Engineer: The target is a gamma-glutamylcyclotransferase from Sphingobacteriaceae: MNDLLFVYGTLLNDYNKYGVYLRDNSRFYSQATVKGKLYDIGEYPGAVLCDECDLIYGVILQMDDPGATLGLLDIYEGFGASQPQPNEFIRVQAEAQTTSGPVECWIYLYNLPTCGLILIENGRYIK

The starting design is an 83-residue minibinder: QLQELLEILALNREYIRAFFEEYGSTGTPESEGVEVTLPDANGEEHTLRLTAYYEDDFVYLNVEYNGREYRFRFRAFRDDNQI

This is the structural model for those sequences.
Amino acid sequence: MNDLLFVYGTLLNDYNKYGVYLRDNSRFYSQATVKGKLYDIGEYPGAVLCDECDLIYGVILQMDDPGATLGLLDIYEGFGASQPQPNEFIRVQAEAQTTSGPVECWIYLYNLPTCGLILIENGRYIK
Amino acid sequence: QLQELLEILALNREYIRAFFEEYGSTGTPESEGVEVTLPDANGEEHTLRLTAYYEDDFVYLNVEYNGREYRFRFRAFRDDNQI
Repeated sequence: MNDLLFVYGTLLNDYNKYGVYLRDNSRFYSQATVKGKLYDIGEYPGAVLCDECDLIYGVILQMDDPGATLGLLDIYEGFGASQPQPNEFIRVQAEAQTTSGPVECWIYLYNLPTCGLILIENGRYIK
Repeated sequence: QLQELLEILALNREYIRAFFEEYGSTGTPESEGVEVTLPDANGEEHTLRLTAYYEDDFVYLNVEYNGREYRFRFRAFRDDNQI
């Protein structure tokens, strides 16, 4: 199982209990970008990928136990067949760009319509 | 259809957020719900029956629309919940 996760939103915050869990159960791997659009959902961001879009900025974390960690984060994000359908977020593998080249990692993507959402034009939710 | 409902909900996000704030803390999965009308992208109004409730760190919206029932889950929007 791939142990790399690209994070761009509230999971980077120490005020979020799932962010605290992730920090305590992973290691910093690299700064990274993916191509896409980053939306402000209201209290949290959501990303969609697009090859002809600008950059979304985030970090790649290496999870100590990807099975356990993704299992918990899937509940947080609302991903999975056991969650109400359609899921608010889905988890996919995607290619992120780092200073050391491309890296395949997990990413949570927004899975509901984006009409009416505010675009975060600089691709950075935090910082 | 589901896609039509999703677009109606997306276009009316402020209303749905206010609905969570007003009804979510007292709601249950078995709540009768509140009948509302919400416009689509063309300004045409649709009748929905909404129920909102919190469970753990999440908020649920039950929707009755055109004789069908839907259940959606979101991360909590409450001011005192972490996201």

Where do they meet?

Analyst: All structures and binding outcomes here are model predictions, not assay measurements. The binder's first helix lies along target Pro86 and the loop from Pro113 to Leu117. Its strands cover target Ile75, Tyr76 and Pro84, while its loop residue Arg75 reaches in among target Tyr44, Tyr76, Glu77 and Phe89.

Engineer: What does L6A/T26E do?

Analyst: It ranks lower than the starting design. Binder Leu6 rests on target Pro86 and Pro113, but the shorter alanine reaches only Pro113. Position 26 makes no lasting contact either way, so lost nonpolar packing is a plausible cause.

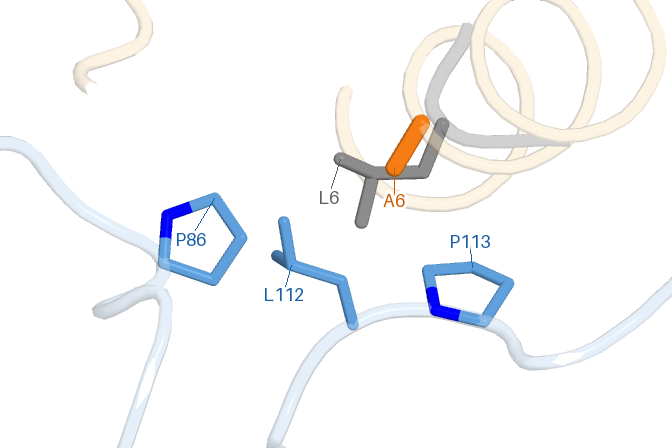
L6A near target Pro86 and Pro113, with the old side chain gray, the new one orange and target residues blue. In every panel, a dashed line is a polar contact in that particular model; some don't hold up in repeat predictions, and the text doesn't count them.

Engineer: And R75K/A76S?

Analyst: Computed binding goes up, and this candidate becomes the parent, the design that further mutations build on. Binder Lys75 gives up arginine's hydrogen bonds to target Thr10 and Tyr76, but keeps the aromatic packing and the Glu77 salt bridge, and now packs against Glu77 too. Binder Ser76 grazes target Glu43 and Tyr44, and binder Asp79 no longer sits by the like-charged Glu43. Either mutation could be responsible.

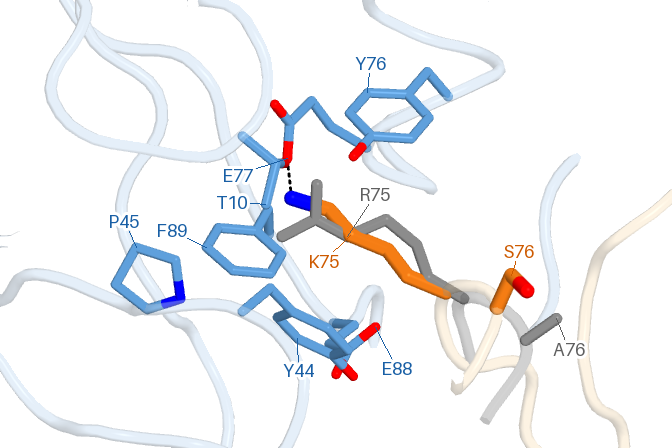
R75K/A76S among target Thr10, Tyr44, Tyr76 and Glu77.

Engineer: How does D57A/F58L fare?

Analyst: The pair is predicted to be damaging. Alanine forfeits binder Asp57's salt bridge to target Lys17. Binder Phe58 covers target Ile75 and Tyr76, whereas the smaller leucine only brushes Ile75. Both losses may count.

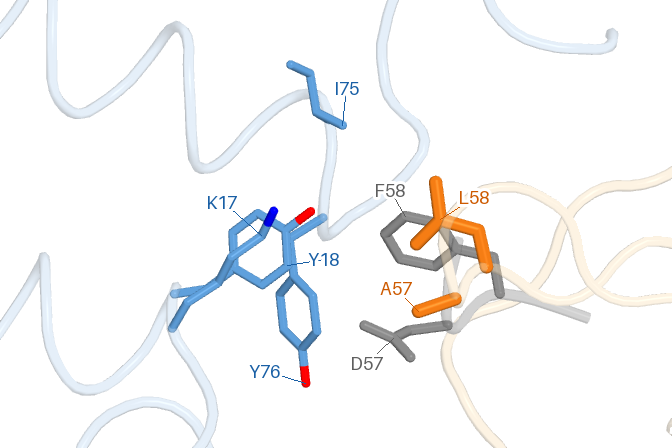
D57A/F58L near target Lys17, Ile75 and Tyr76.

Engineer: What about F74L/N81Q?

Analyst: It ranks far lower, and the model finds no reliable arrangement for the complex. In the parent, binder Phe74 lies against target Glu88 and Leu112, while binder Asn81 just skims target Tyr15. Losing the ring may matter, but there are no new contacts to check.

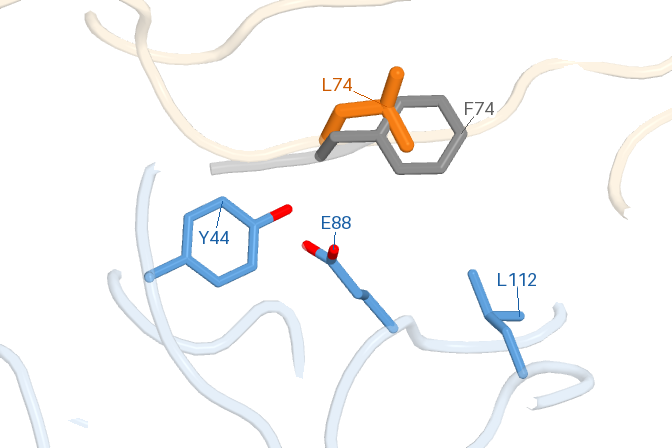
F74L laid onto the parent's pose, near target Glu88 and Leu112.

Engineer: Suppose we take R17S/K75Y.

Analyst: By the model, it is much less likely to bind, and its placement is uncertain. Binder Arg17 donates a hydrogen bond to target Ile41's backbone, probably beyond serine's reach. Tyrosine at binder position 75 adds bulk and cannot form the salt bridge with target Glu77.

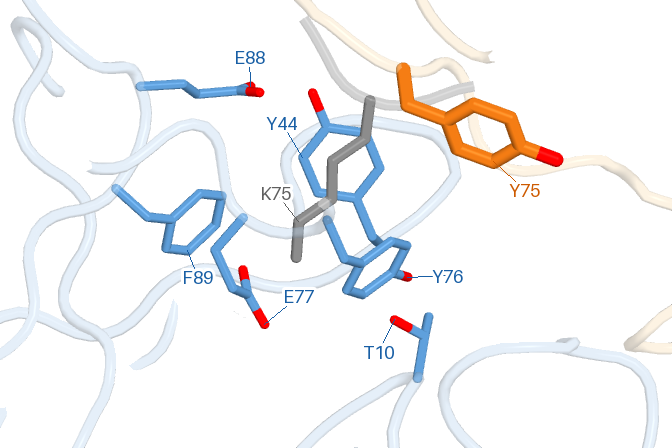
K75Y laid onto the parent's pose, among target Tyr44, Tyr76 and Glu77.

Engineer: And F58R/K75Y?

Analyst: Computed binding falls sharply, again without a dependable pose. Besides removing binder Lys75, this puts a charge where binder Phe58 covers target Ile75 and Tyr76, a patch that probably prefers a nonpolar partner.

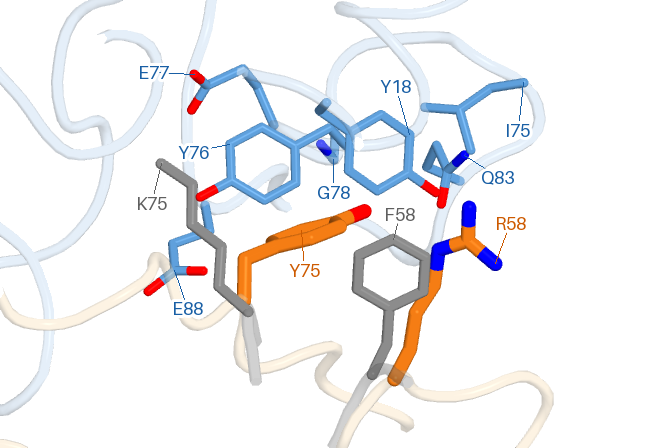
F58R/K75Y laid onto the parent's pose, near target Ile75, Tyr76 and Glu77.

Engineer: What happens with R13I/F58L?

Analyst: This candidate ranks well below the parent and has no settled position. Binder Arg13, in the helix, hydrogen-bonds to target Pro113's backbone and leans on Leu117. Isoleucine's side chain cannot donate that bond, and leucine at 58 may thin the packing as before.

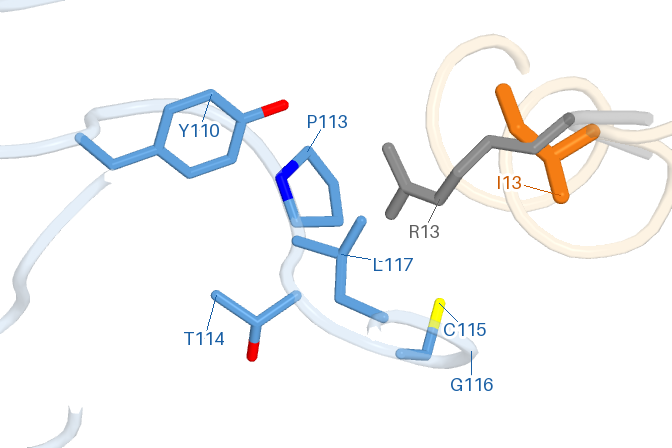
R13I laid onto the parent's pose, beside target Pro113 and Leu117.

Engineer: How about F74L/K75R?

Analyst: It is less likely to bind, by the model. Binder Leu74 keeps contact with target Glu88 but misses Leu112. Binder Arg75 regains its hydrogen bonds to target Thr10 and Tyr76, so extra hydrogen bonds do not guarantee a higher rank.

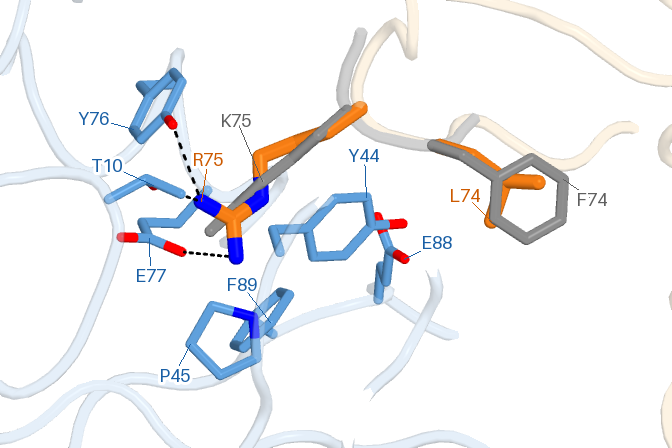
F74L/K75R near target Thr10, Tyr76 and Glu88.

Engineer: What comes of K75F/N81Q?

Analyst: The model predicts severe damage and cannot place the binder reliably. Phenylalanine might seem suited to target Tyr44, Tyr76 and Phe89, but it offers no charge to Glu77. That is a plausible cause, though the mutation at binder Asn81 could contribute.

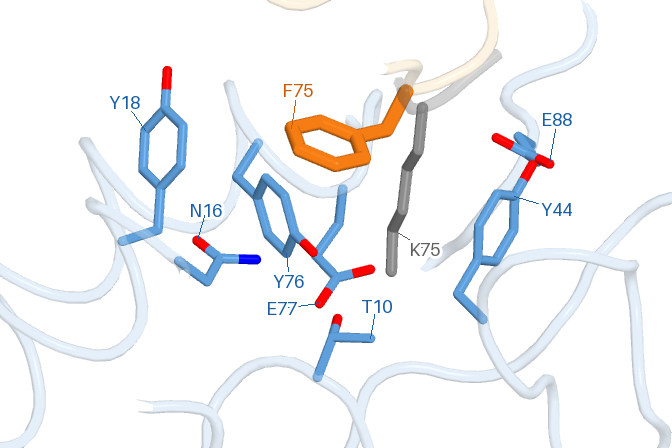
K75F laid onto the parent's pose, among target Tyr44, Tyr76 and Glu77.

Engineer: And F74Q/K75R?

Analyst: It ranks far lower. Binder Arg75 makes its familiar contacts, and Gln74 touches target Glu88 but not Leu112. Only position 74 separates this from F74L/K75R, which falls less. Their contacts match, so I infer that this strand position prefers a nonpolar side chain.

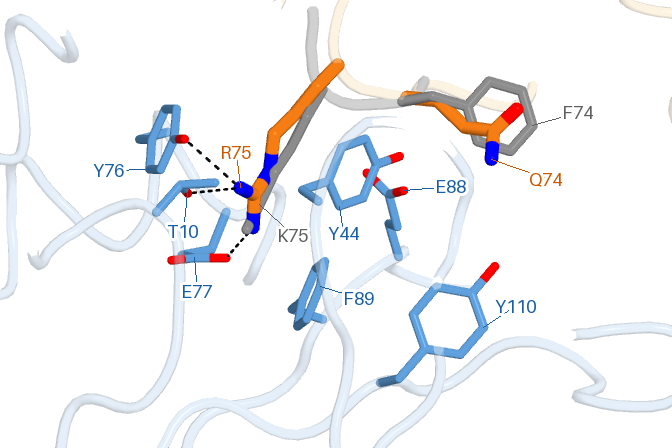
F74Q/K75R near target Tyr76, Glu77 and Glu88.

Engineer: What does A10R/F77K give?

Analyst: Computed binding goes down. Binder Ala10 only skims the target loop, while arginine hydrogen-bonds to target Tyr110 and the backbones of Pro113 and Cys115, and packs on Leu117. But the binder shifts: its Leu6 and Phe72 leave target Pro86, and its Arg13 leaves Leu117. Binder Lys77 also loses phenylalanine's contact with target Glu43. The losses seem to outweigh the gains.

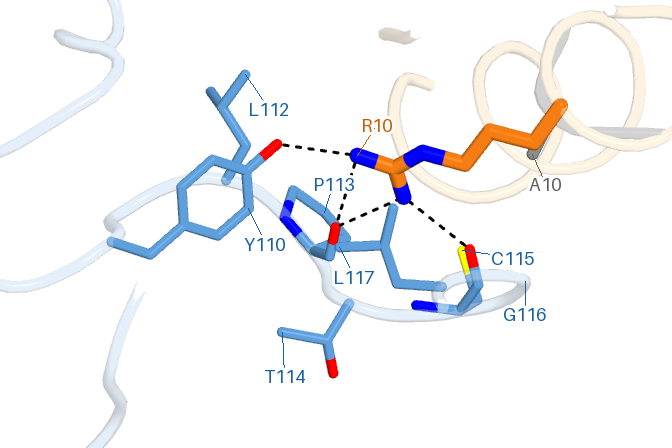
A10R near target Tyr110, Pro113 and Cys115, with the old binder laid onto the new pose.

Engineer: What about R71L/K75M?

Analyst: It is far less likely to bind, by the model, with no trustworthy pose. Binder Arg71 only grazes target Pro84 and Gln85. Methionine at 75 resembles lysine in shape but is neutral, which again points toward the charge pairing with target Glu77, without isolating it.

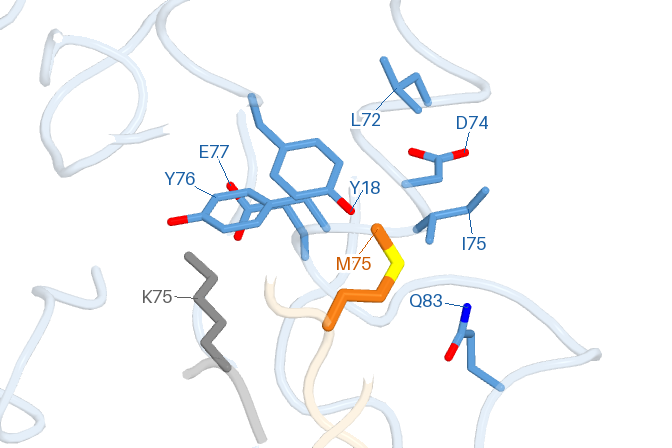
K75M laid onto the parent's pose, near target Tyr76 and Glu77.

Engineer: How does A10S/G24A fare?

Analyst: It is predicted to be advantageous and becomes the new parent. Binder Ser10 adds a small hydroxyl that hydrogen-bonds to the backbones of target Pro113 and Cys115. Binder Glu7 now packs on both, and binder Leu11 gains a backbone hydrogen bond with Cys115, although binder Phe74 leaves target Leu112. Binder Ala24 makes no steady contact but may stabilize the helix better than glycine, so the credit cannot be divided.

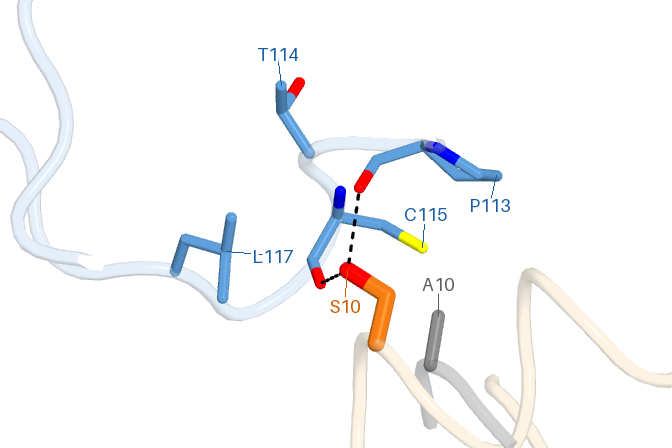
A10S beside target Pro113 and Cys115.

Engineer: And S10V/F58L?

Analyst: Computed binding drops steeply, leaving the pose uncertain. Valine has no hydroxyl to replace binder Ser10's bonds to the target loop, and its branching suits helices poorly. Binder Phe58 also loses its ring, as in earlier candidates that rank lower.

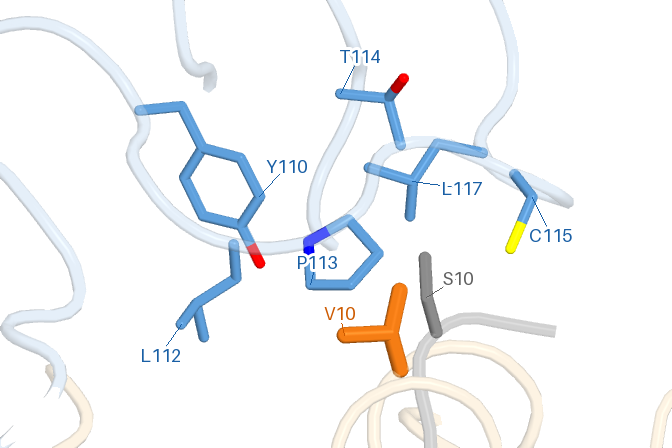
S10V beside target Pro113 and Cys115.

Engineer: What does L6A/A52P do?

Analyst: This one ranks lower. Binder Ala6 again holds target Pro113 but loses Pro86, and binder Leu11's backbone bond to target Cys115 disappears. Position 52 makes no lasting contact, though proline could disturb its binder strand.

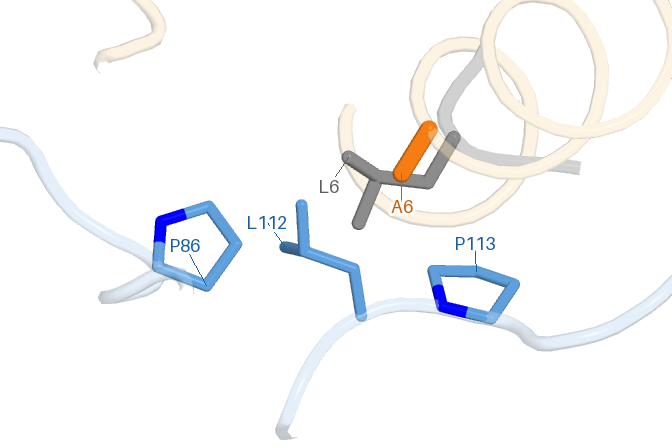
L6A near target Pro86, Leu112 and Pro113.

Engineer: And L6A/G33P?

Analyst: The prediction is again damaging, with the same contacts lost at target Pro86 and Cys115. Binder position 33 lies in a loop without steady target contact. L6A falls with each different partner, which suggests that leucine's reach matters.

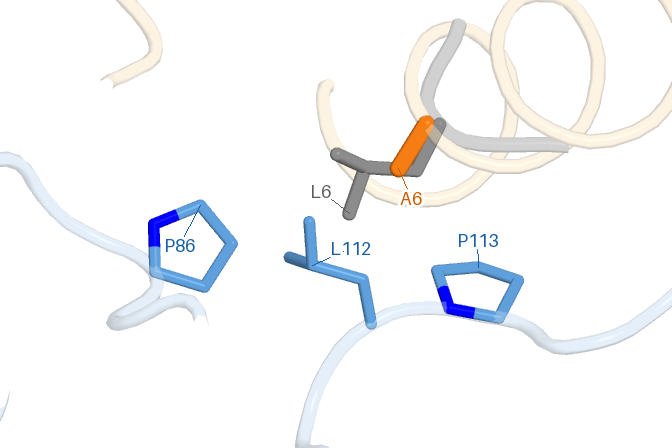
L6A beside target Pro86 and Pro113.

Engineer: What happens with E21W/R71Y?

Analyst: It ranks far lower, and no reliable pose emerges. Binder Glu21 sits near the like-charged target Glu43, and binder Arg71 only brushes target Pro84 and Gln85. Those contacts do not explain the fall, though the bulky rings may fit poorly.

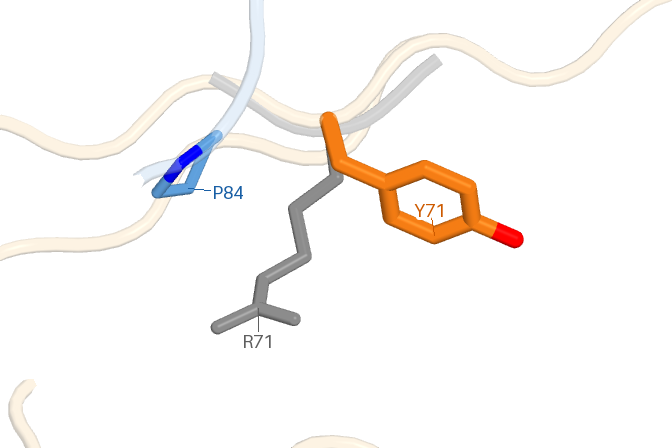
R71Y laid onto the parent's pose, near target Pro84.

Engineer: How about R13Q/E21Q?

Analyst: By the model, binding becomes much less likely, and the placement is unresolved. In this parent, binder Arg13 hydrogen-bonds to target Tyr44 and the Ile41 backbone, pairs with Glu88 and rests on Leu117. Glutamine is shorter and neutral. Losing that network probably outweighs any relief from removing the charge on binder Glu21.

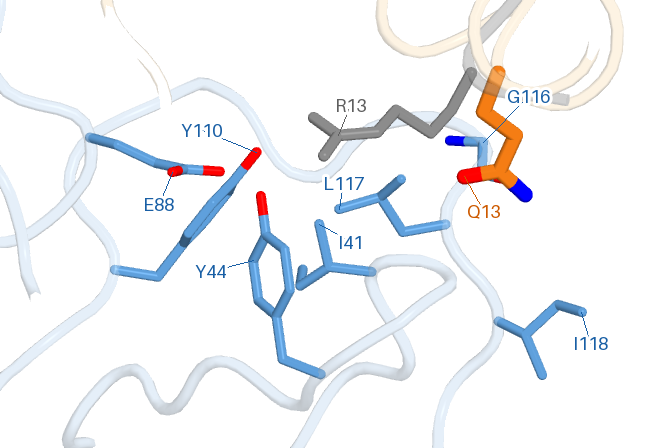
R13Q laid onto the parent's pose, among target Ile41, Tyr44, Glu88 and Leu117.

Engineer: And S10A/K75R?

Analyst: Computed binding goes down a long way. Binder Ala10 still touches target Pro113 but loses serine's hydrogen bonds, and the added contacts of binder Glu7 and Leu11 vanish. Binder Arg75 recovers its bonds to target Thr10 and Tyr76. Since Ala24 and Ser76 remain, Ser10, Lys75 or both appear to matter in their own right.

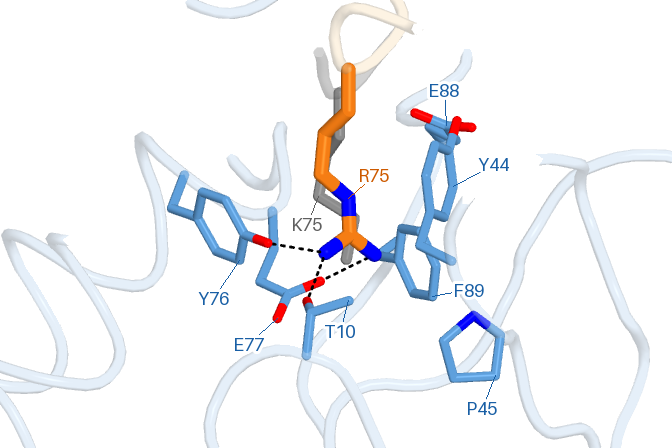
K75R among target Thr10, Tyr44, Tyr76 and Glu77.

Engineer: Which design comes out best overall?

Analyst: The one carrying A10S/G24A/R75K/A76S, which ranks far above the start and has a confidently predicted interface: QLQELLEILSLNREYIRAFFEEYASTGTPESEGVEVTLPDANGEEHTLRLTAYYEDDFVYLNVEYNGREYRFRFKSFRDDNQI

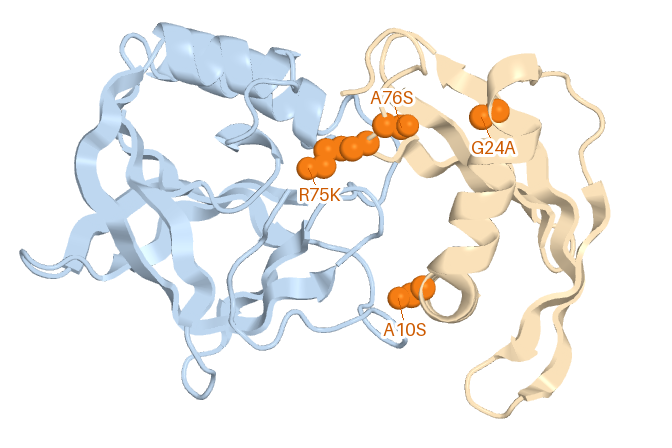
The whole final complex, with the target pale blue, the binder pale orange and side chains that differ from the start as orange spheres.

Engineer: So what does this target want from a binder?

Analyst: The predictions favor a positive charge at binder position 75, preferably lysine, among the target's aromatic rings and paired with its Glu77. Along the binder helix, they favor serine at 10 to bond with the target's Pro113 and Cys115 backbone, arginine at 13 to reach target Glu88, and leucine at 6 to span Pro86 and Pro113. On the strands, they favor phenylalanine at 58, over target Ile75 and Tyr76, and at 74, against Glu88. Binder Asp57 and Arg17 add salt bridges to target Lys17 and Glu43.

Because the mutations come in pairs, these preferences are inferences. The predictions argue against neutral residues at binder positions 13 and 75, smaller or polar replacements for its nonpolar contacts, and larger side chains at 10, even one that adds hydrogen bonds.